An antibody Fv against the FDX-ACB domain of phenylalanine--tRNA ligase

The starting design is an antibody Fv that sits across two helical stretches and the adjoining loops of its target, the FDX-ACB domain of the Campylobacter jejuni phenylalanine--tRNA ligase beta subunit. All structures and outcomes here are computed predictions, untested by experiment.

Target: SKFPAITRDLSVLIPKGFEYNQIKNCIEELNLEILENFRLVDIYSDENLKEFYSITISFSFRDINKTLEDNQVNECMDKILNTLKNLGLDLR

Starting Fv: VH: QVQLVQSGSELKKPGASVRISCKASGYTFTNYAMNWVRQAPGQGLEWMGWITTLAGKTTYAQAFTGRFVFSLDTSVNTAYLQINSLEAGDTAVYYCARDSRNFLDELEYWGQGTLVTVSS VL: QSALTQPPSASGSPGQSVTISCTGTSSNIGRRNYVSWYQQHPGSAPKLIIYEVSKRPSGVPDRFSGSKSGNTASLTVSGLQAEDEADYYCSSSDHSFILVFGGGTKLTVL

This is the structural model for those sequences.
């Protein structure tokens, strides 16, 4: 592509027993045009997290026809954060 | 097809408790937070707070931290508002309203409202 | 939590246009594009008529329009009809997702 991607990462605390696919499906249902992909890039667990594990999701934003503005990406991130809020999930 | 159906009106005395139900249908219940909104007679809308339906996390507006309790029964897709130690000032219509995932800070679907009357 | 200020009443004759204001702060209206408007007829639940400042849900007539300038959002009802007589509420939130409603405006159709 001749226009660069903008990447944003979020780290999320997940209760044990909660499935990533529910997060993935809810984000996909947003149908954000400039969201090129997102993927699980890290899973972290240790004794200190007890009933939680931590995941990091990396979001890649691109428009193949023009350079993105920060406010376009920020609006998408707001919708993603609202999705996490509705699921009751905290950022790490 | 999204539908929120609330329990019927209530007449209570001061000091009693009441529990209002809000049964949801037409969507995946655990994907959307449920909000509660109060409207006293002749007054405007007051946001009371929300409960996330998967995790059960509650957020209460400052004026509603105490006698007001949000809860759920996910097996029947129902949210509840309990009001304890009722006062005359609790007389109002109480609405449940579903949060929108795609549109920030708006309530697209509302229950029909439940009138609670608190009278001696 | 920030209050949103609306005029308590507005009026117009059939066919006219009426604009209802909703004034907040830079943190909930000025720098954000997430203002909503609700119409409420007596005895009924509120109905969402405008979201994201200016967008209409399906089924809402295009004579309802929204805008903002600075810290003030506006709802305009053009081609006023008798059934537009209702209470109108704006809403927004700050960055913490705490929702706030305006005090409401009673629109009378003369």
């Amino acid at each position: 592509s001749k226009f660069p991607a903008i990447t944003r990462d979020l780290s999320v605390l997940i209760p044990k027993g909660f499935e990533y696919n529910q997060i993935k499906n809810c984000i996909e249902e947003l149908n954000l045009e400039i969201l090129e992909n997102f993927r699980l890039v890290d899973i972290y667990s240790d004794e200190n997290l007890k009933e939680f594990y931590s995941i990091t999701i990396s979001f890649s934003f691109r428009d193949i026809n023009k350079t993105l503005e920060d406010n376009q990406v920020n609006e998408c991130m707001d919708k993603i954060l609202n999705t996490l809020k509705n699921l009751g999930l905290d950022l790490r | 097809q999204v539908q929120l159906v609330q329990s019927g009106s209530e007449l209570k005395k001061p000091g009693a408790s009441v529990r209002i139900s809000c049964k949801a249908s037409g969507y995946t219940f655990t994907n959307y937070a449920m909000n509660w909104v109060r409207q006293a007679p002749g007054q405007g809308l007051e946001w009371m707070g929300w409960i996330t339906t998967l995790a059960g996390k509650t957020t209460y507006a400052q004026a509603f931290t105490g006698r007001f309790v949000f809860s759920l029964d996910t097996s029947v897709n129902t949210a509840y508002l309990q009001i304890n130690s009722l006062e005359a000032g609790d007389t109002a219509v109480y609405y449940c309203a579903r949060d929108s995932r795609n549109f920030l800070d708006e309530l697209e679907y509302w229950g029909q409202g439940t009138l609670v009357t608190v009278s001696s | 939590q920030s209050a949103l200020t609306q005029p308590p009443s507005a009026s117009g004759s059939p066919g006219q246009s009426v604009t209802i204001s909703c004034t907040g702060t830079s943190s909930n209206i000025g720098r954000r594009n997430y203002v909503s408007w609700y119409q409420q007829h007596p005895g009924s639940a509120p109905k969402l008529i405008i979201y994201e400042v200016s967008k209409r849900p399906s089924g809402v007539p295009d004579r309802f329009s929204g805008s903002k300038s600075g810290n003030t959002a506006s709802l305009t009802v053009s081609g006023l009809q008798a059934e537009d007589e209702a209470d109108y509420y704006c809403s927004s939130s700050d960055h913490s997702f705490i929702l706030v409603f305006g005090g409401g405006t009673k629109l009378t159709v003369l």

Binder residues are marked HC or LC, for heavy or light chain, and numbered sequentially along each; unmarked residues are the target's. Along one helix, LC Tyr34 hydrogen-bonds to Asp78, HC Leu104 and LC Phe97 flank Asn82, and HC Asp99 pairs with Lys85, which also lies against HC Trp50. The backbones of HC Ser100 and HC Ala33 bond to Asn82 and Asn86, respectively. On the other helix, HC Asn31 reaches Gln22 and HC Arg101 reaches Glu29, while CDR-H2 covers the loop residues Phe18, Gly88 and Asp90.

The HC R101L/LC Y34F mutant should bind far less avidly than the starting design, by prediction. It gives up the CDR-H3 arginine that pairs with Glu29 and the CDR-L1 hydroxyl that bonds to Asp78. No reliable placement emerges, so I cannot apportion the damage, and the start remains the parent sequence.

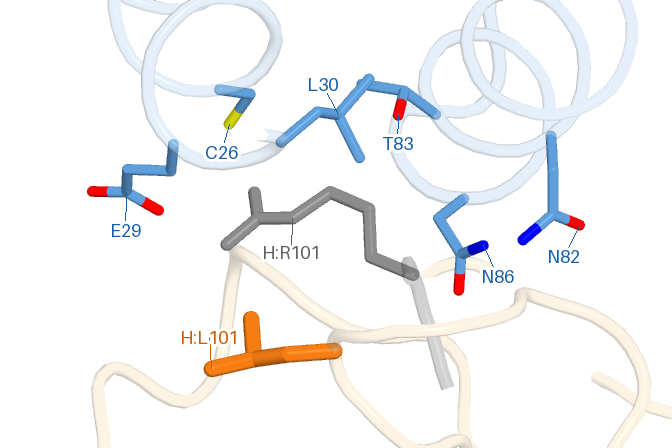
HC R101L is overlaid on the earlier pose near Cys26, Glu29 and Thr83, with the old side chain gray, the new one orange and target residues blue. In every panel, a dashed line is a polar contact in that particular model; a bond that most other predictions lack is treated as absent in the text.

If I had to sum up the prediction for HC N31E/R101L, it would be much worse. The CDR-H1 amide that bonds to Gln22 becomes an acid just as the partner of Glu29 disappears. Charge repulsion is conceivable, but the pose is too uncertain to say.

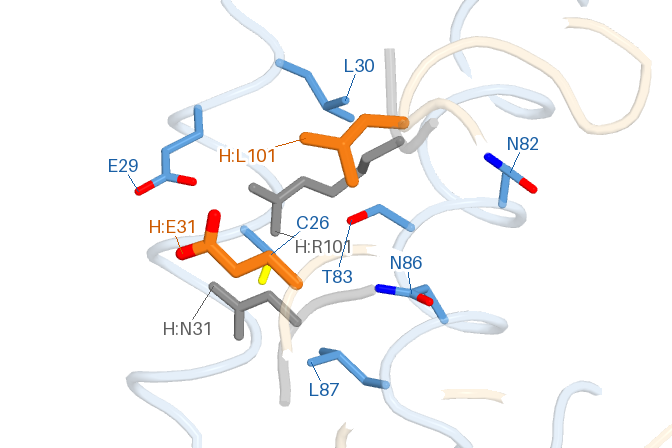
HC N31E/R101L is shown with Cys26, Glu29 and Asn86.

My guess from the model is that HC A55L/R101L strengthens binding. In CDR-H2, alanine touches only Gly88, whereas leucine also reaches Pro15 and Phe18. HC Leu101 trades the arginine's contacts for packing against Asn86 and a backbone hydrogen bond to Asn82. Covering the nonpolar loop patch plausibly helps, though neither replacement is tested alone. Both enter the parent sequence.

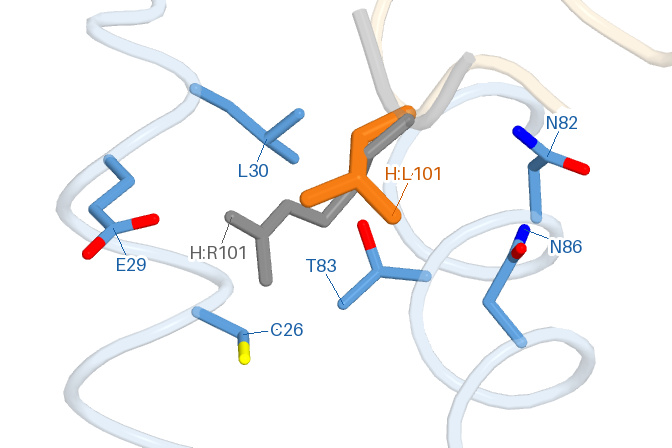
HC R101L is shown among Glu29, Asn82, Thr83 and Asn86.

For HC A33T/L55I, the computed verdict is strongly detrimental. In the parent sequence, HC Ala33 fits against Asn86 and HC Leu55 covers the loop patch. Both new side chains branch close to the backbone and may crowd these sites, but there is no trustworthy pose to check.

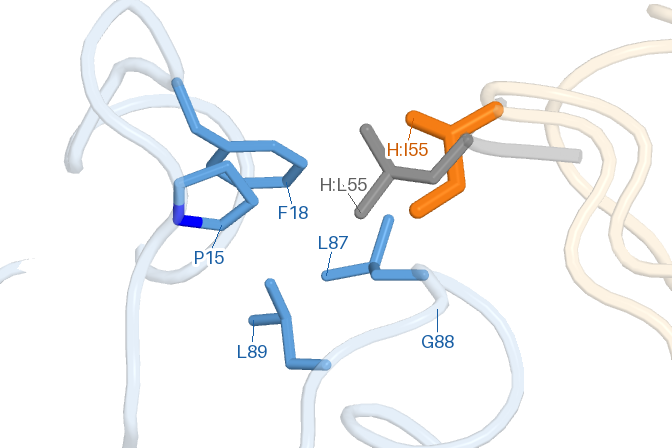
HC L55I is shown beside Pro15, Phe18 and Gly88.

The HC D105P mutant is expected to bind more avidly than the parent sequence, and is carried forward. The aspartate forms a salt bridge with Lys85, while proline makes no lasting contact, so the contacts do not explain the gain. Perhaps proline stiffens CDR-H3, and HC Asp99 is partner enough for the lysine.

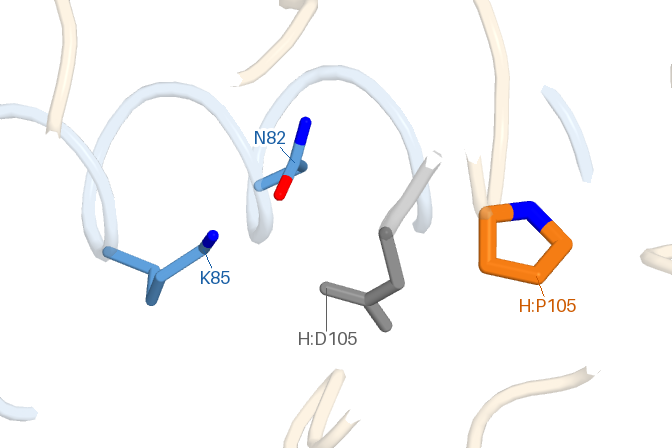
HC D105P is shown with Asn82 and Lys85.

Summed up briefly, HC D99Y is predicted to be far worse. The aspartate pairs with Lys85 and rests against Asn86; tyrosine merely grazes Asn86. CDR-H2 picks up contacts, but HC Ser100, HC Leu104 and LC Phe97 each lose one along the helix. I infer that this site needs a compact, negatively charged side chain.

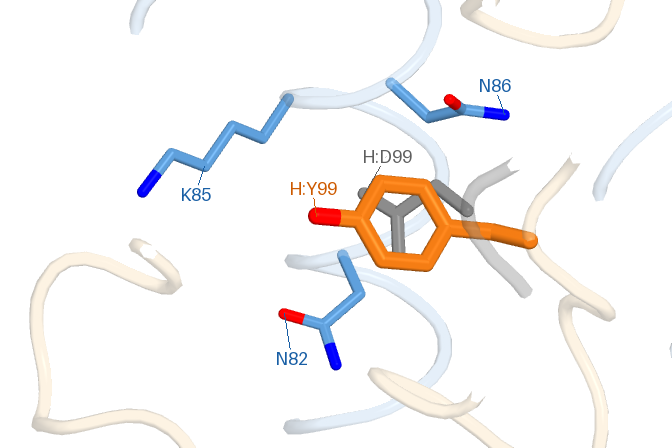
HC D99Y is shown with Asn82, Lys85 and Asn86.

I expect LC F97L to weaken binding greatly. The CDR-L3 ring lies across Leu81, Asn82 and Lys85, and with leucine the Fv finds no convincing position. Hydrophobicity alone seems insufficient, and the broad, flat face of the ring probably matters.

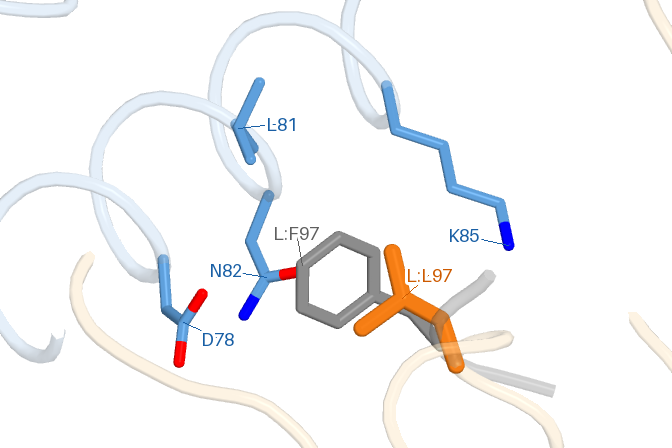
LC F97L is shown beside Leu81, Asn82 and Lys85.

On HC K57G, the modelled verdict is detrimental. The lysine's salt bridge to Asp90 goes, glycine offers no stable contact in return, and HC Thr52 comes off Asn86. The lost charge pair is the simplest explanation, although glycine may also loosen CDR-H2.

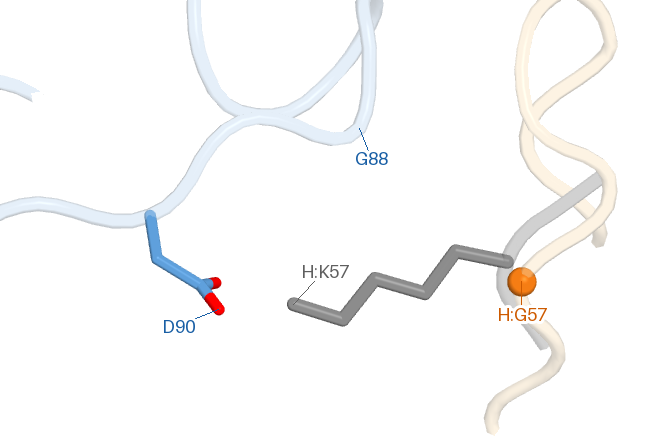
HC K57G is shown with Gly88 and Asp90.

The HC N31G/LC N33F mutant is predicted to bind less avidly than the parent sequence. HC Asn31 by now rests against Cys26, whereas glycine only brushes Asn86. LC Asn33 has a marginal contact with Glu75, and phenylalanine holds none. Despite added CDR-H2 packing, the bridge from HC Asp99 to Lys85 is lost, which may account for the decline.

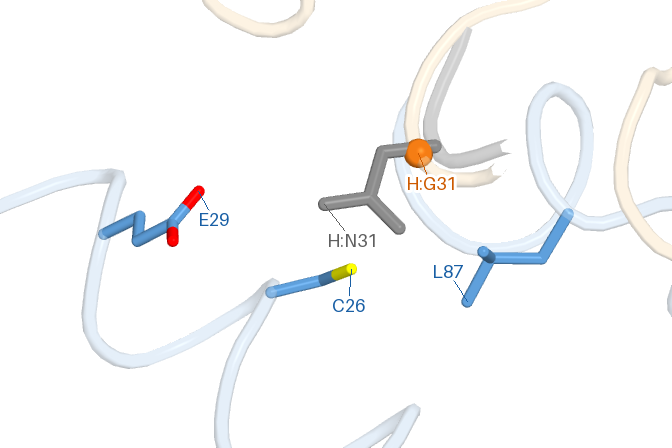
HC N31G is shown near Cys26, Glu29 and Leu87.

My summary of the prediction for HC S100K/N102F is much worse. The serine backbone bonds to Asn82 and the asparagine lies against Leu30. Two bulky replacements may be more than this stretch of CDR-H3 can accommodate, though the mutant cannot be placed with any assurance.

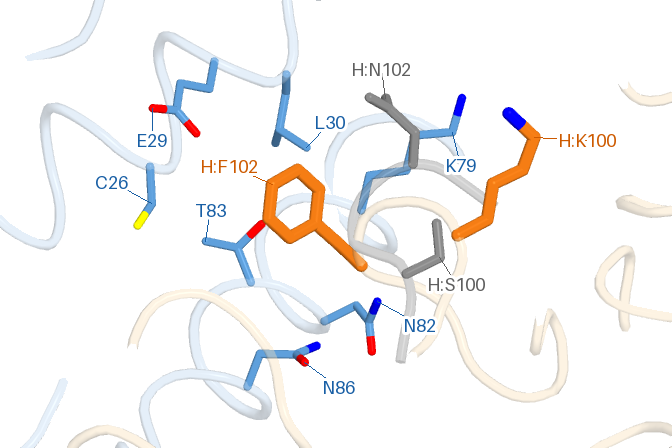
HC S100K/N102F is overlaid on the earlier pose near Leu30, Lys79 and Asn82.

My reading of the model is that HC L101F/LC L99V weakens binding. HC Leu101 sits against Thr83 and Asn86, while phenylalanine turns to Glu29 and Leu30 on the other helix. LC position 99 has no persistent contact either way, but could act indirectly. A new salt bridge from LC Arg32 to Asp78 apparently does not compensate.

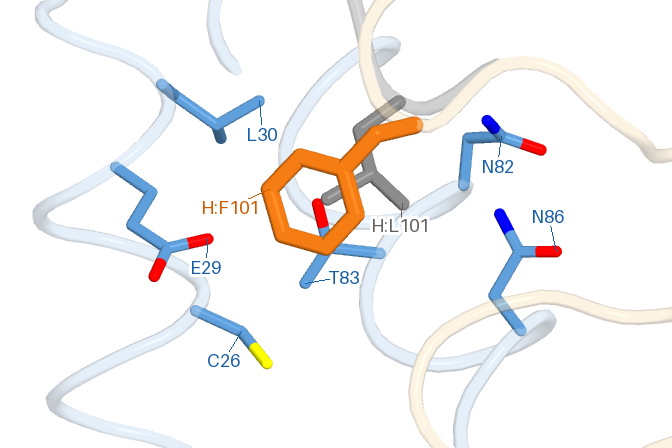
HC L101F is shown among Glu29, Leu30, Thr83 and Asn86.

The computed verdict on HC N31Y/L101F is severely detrimental. Tyrosine keeps the Cys26 contact and adds Glu29, but phenylalanine leaves Thr83 and Asn86 and scarcely reaches Glu29. HC Asp99 also comes off Asn86, and HC Ser100 loses its bond to Asn82. Extra packing elsewhere seems a poor exchange for the hold on these asparagines.

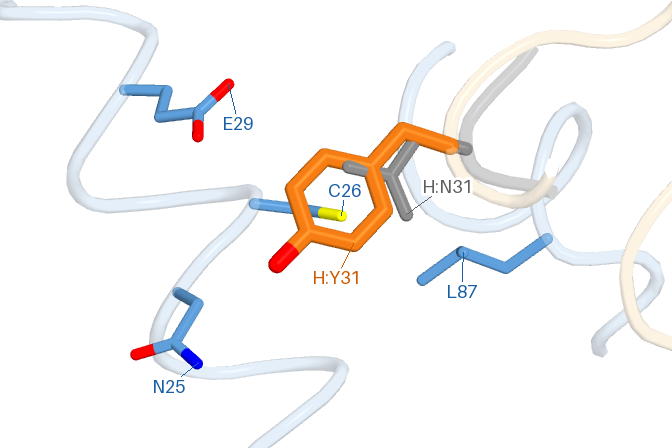
HC N31Y is shown with Asn25, Cys26 and Glu29.

The HC W50E/K57N mutant is expected to bind far less avidly than the parent sequence. It removes both the indole against Lys85 and the charge paired with Asp90. Glutamate could in principle pair with Lys85, but no dependable pose supports that, and the two effects cannot be separated.

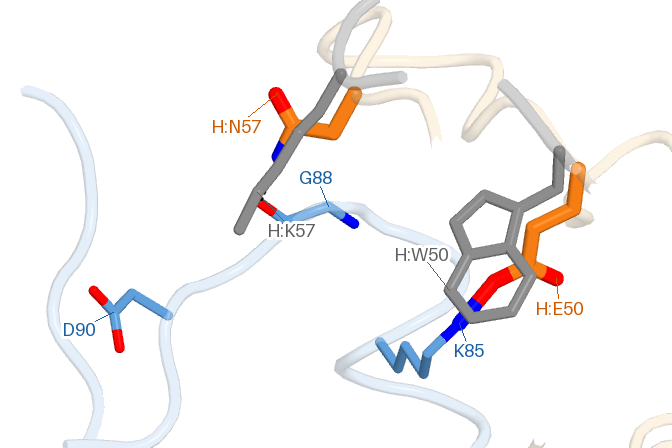
HC W50E/K57N is shown with Lys85, Gly88 and Asp90.

In a word, the prediction for HC E106A/LC Y34F is better, and both replacements join the parent sequence. LC Phe34 keeps its ring against Asp78 without the hydrogen bond, so the hydroxyl looks dispensable here. HC position 106 has no regular target contact before or after, leaving the gain unexplained by contacts.

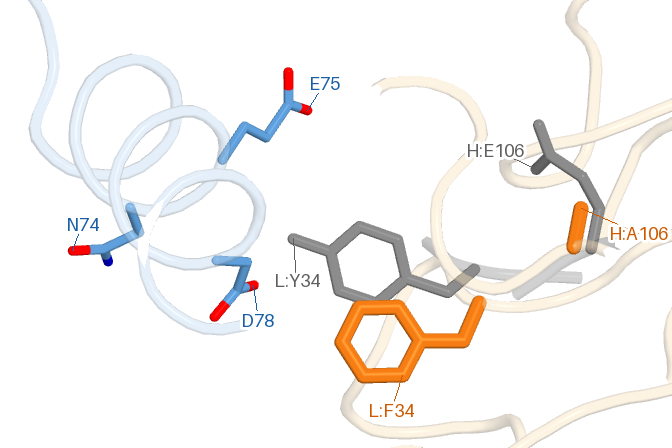
HC E106A/LC Y34F is shown with Asn74, Glu75 and Asp78.

My expectation is that HC S100T/LC E52W weakens binding. Locally it looks attractive: threonine bonds to Asn86 as well as Asn82, and tryptophan replaces an acid uncomfortably near Glu75, lying against that residue and bonding to Asp78. HC Phe103 gains contacts too. However, HC Ala33 and HC Leu101 lose their packing against Asn86, and HC Asn31 leaves Cys26, suggesting a costly shift in how the Fv sits.

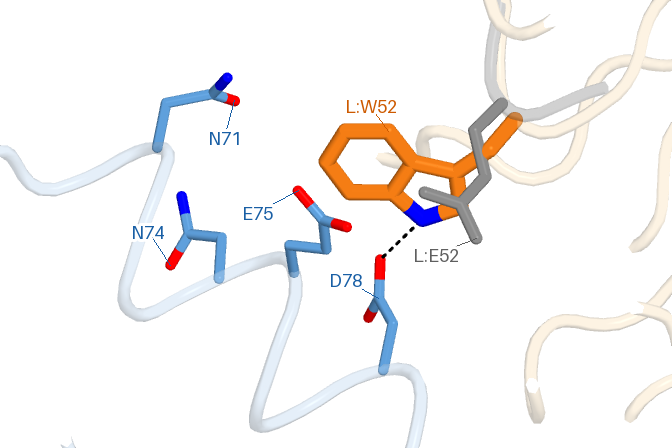
LC E52W is shown near Glu75 and Asp78, with the old binder overlaid on the new pose.

For HC F103K/LC R31Y, the modelled verdict is beneficial, and the pair is kept. Neither position touches the target consistently, before or after. Their neighbours respond, however: the HC Asn102 backbone bonds to Lys79 and LC Arg32 settles against Asn74 and Asp78, while HC Asp99 loses a hydrogen bond to Asn86. The benefit is probably indirect, through loop arrangement.

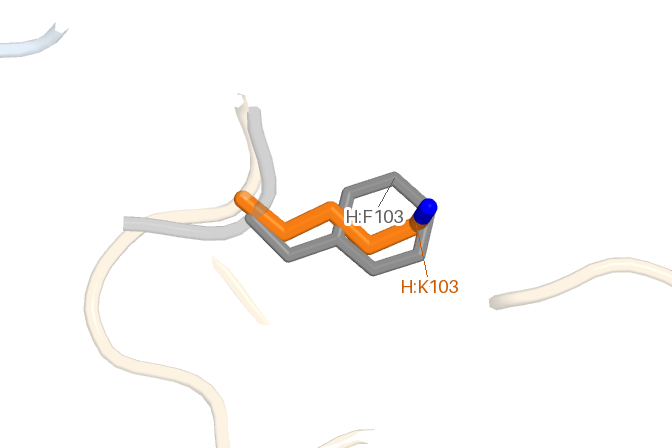
HC F103K is shown with no target residue close enough to draw.

The HC L54M mutant is predicted to bind about as well as the parent sequence. Methionine preserves the contact with Phe18 and extends to Gln22, to no evident advantage. Either nonpolar side chain seems adequate, and leucine stays.

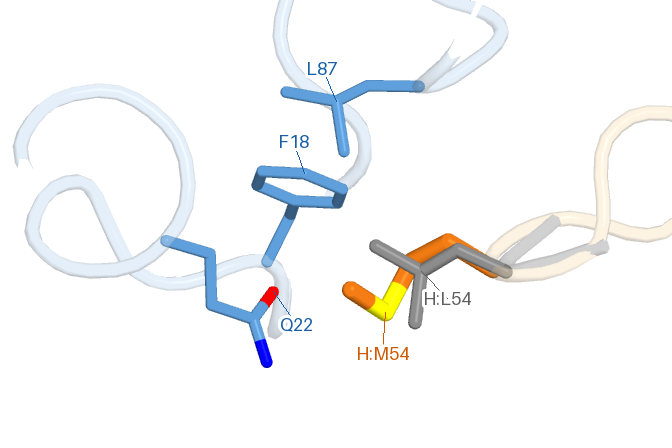
HC L54M is shown with Phe18, Gln22 and Leu87.

The best design carries HC A55L/R101L/F103K/D105P/E106A and LC R31Y/Y34F. It is predicted to be far better than the start, with a confidently modelled interface.

Final Fv: VH: QVQLVQSGSELKKPGASVRISCKASGYTFTNYAMNWVRQAPGQGLEWMGWITTLLGKTTYAQAFTGRFVFSLDTSVNTAYLQINSLEAGDTAVYYCARDSLNKLPALEYWGQGTLVTVSS VL: QSALTQPPSASGSPGQSVTISCTGTSSNIGYRNFVSWYQQHPGSAPKLIIYEVSKRPSGVPDRFSGSKSGNTASLTVSGLQAEDEADYYCSSSDHSFILVFGGGTKLTVL

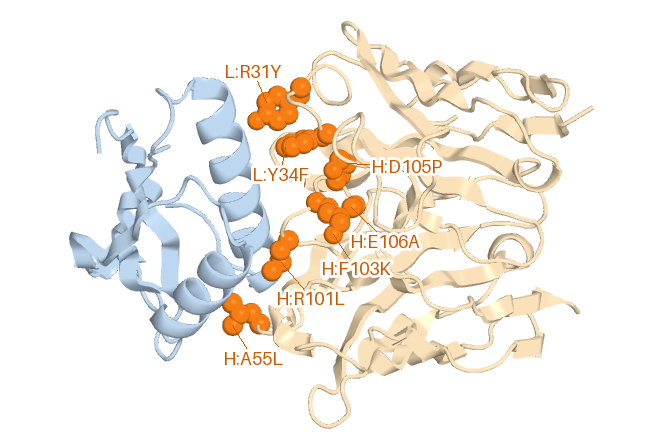
The whole final complex has the target in pale blue, the binder in pale orange and the side chains that differ from the start as orange spheres.

The predictions favor a binder that holds the helical face from Asp78 to Asn86. That means a compact acid at HC 99 for Lys85, an aromatic ring at LC 97 and probably at HC 50, and leucines at HC 101 and 104. Small residues at HC 33 and 100 appear to suit the backbone bonds to Asn86 and Asn82, though that evidence comes from paired replacements. Over the target's loops, the favored arrangement is nonpolar side chains at HC 54 and 55 for Phe18 and Pro15, with lysine at HC 57 for Asp90.

They argue against bulk at HC 99, phenylalanine at HC 101, and contacts gained at the expense of those with Asn82, Lys85 or Asn86. Loop positions off the interface also deserve attention, and each replacement needs judging in context: HC R101L and LC Y34F both appear in mutants predicted to be far worse, yet both belong to the best design.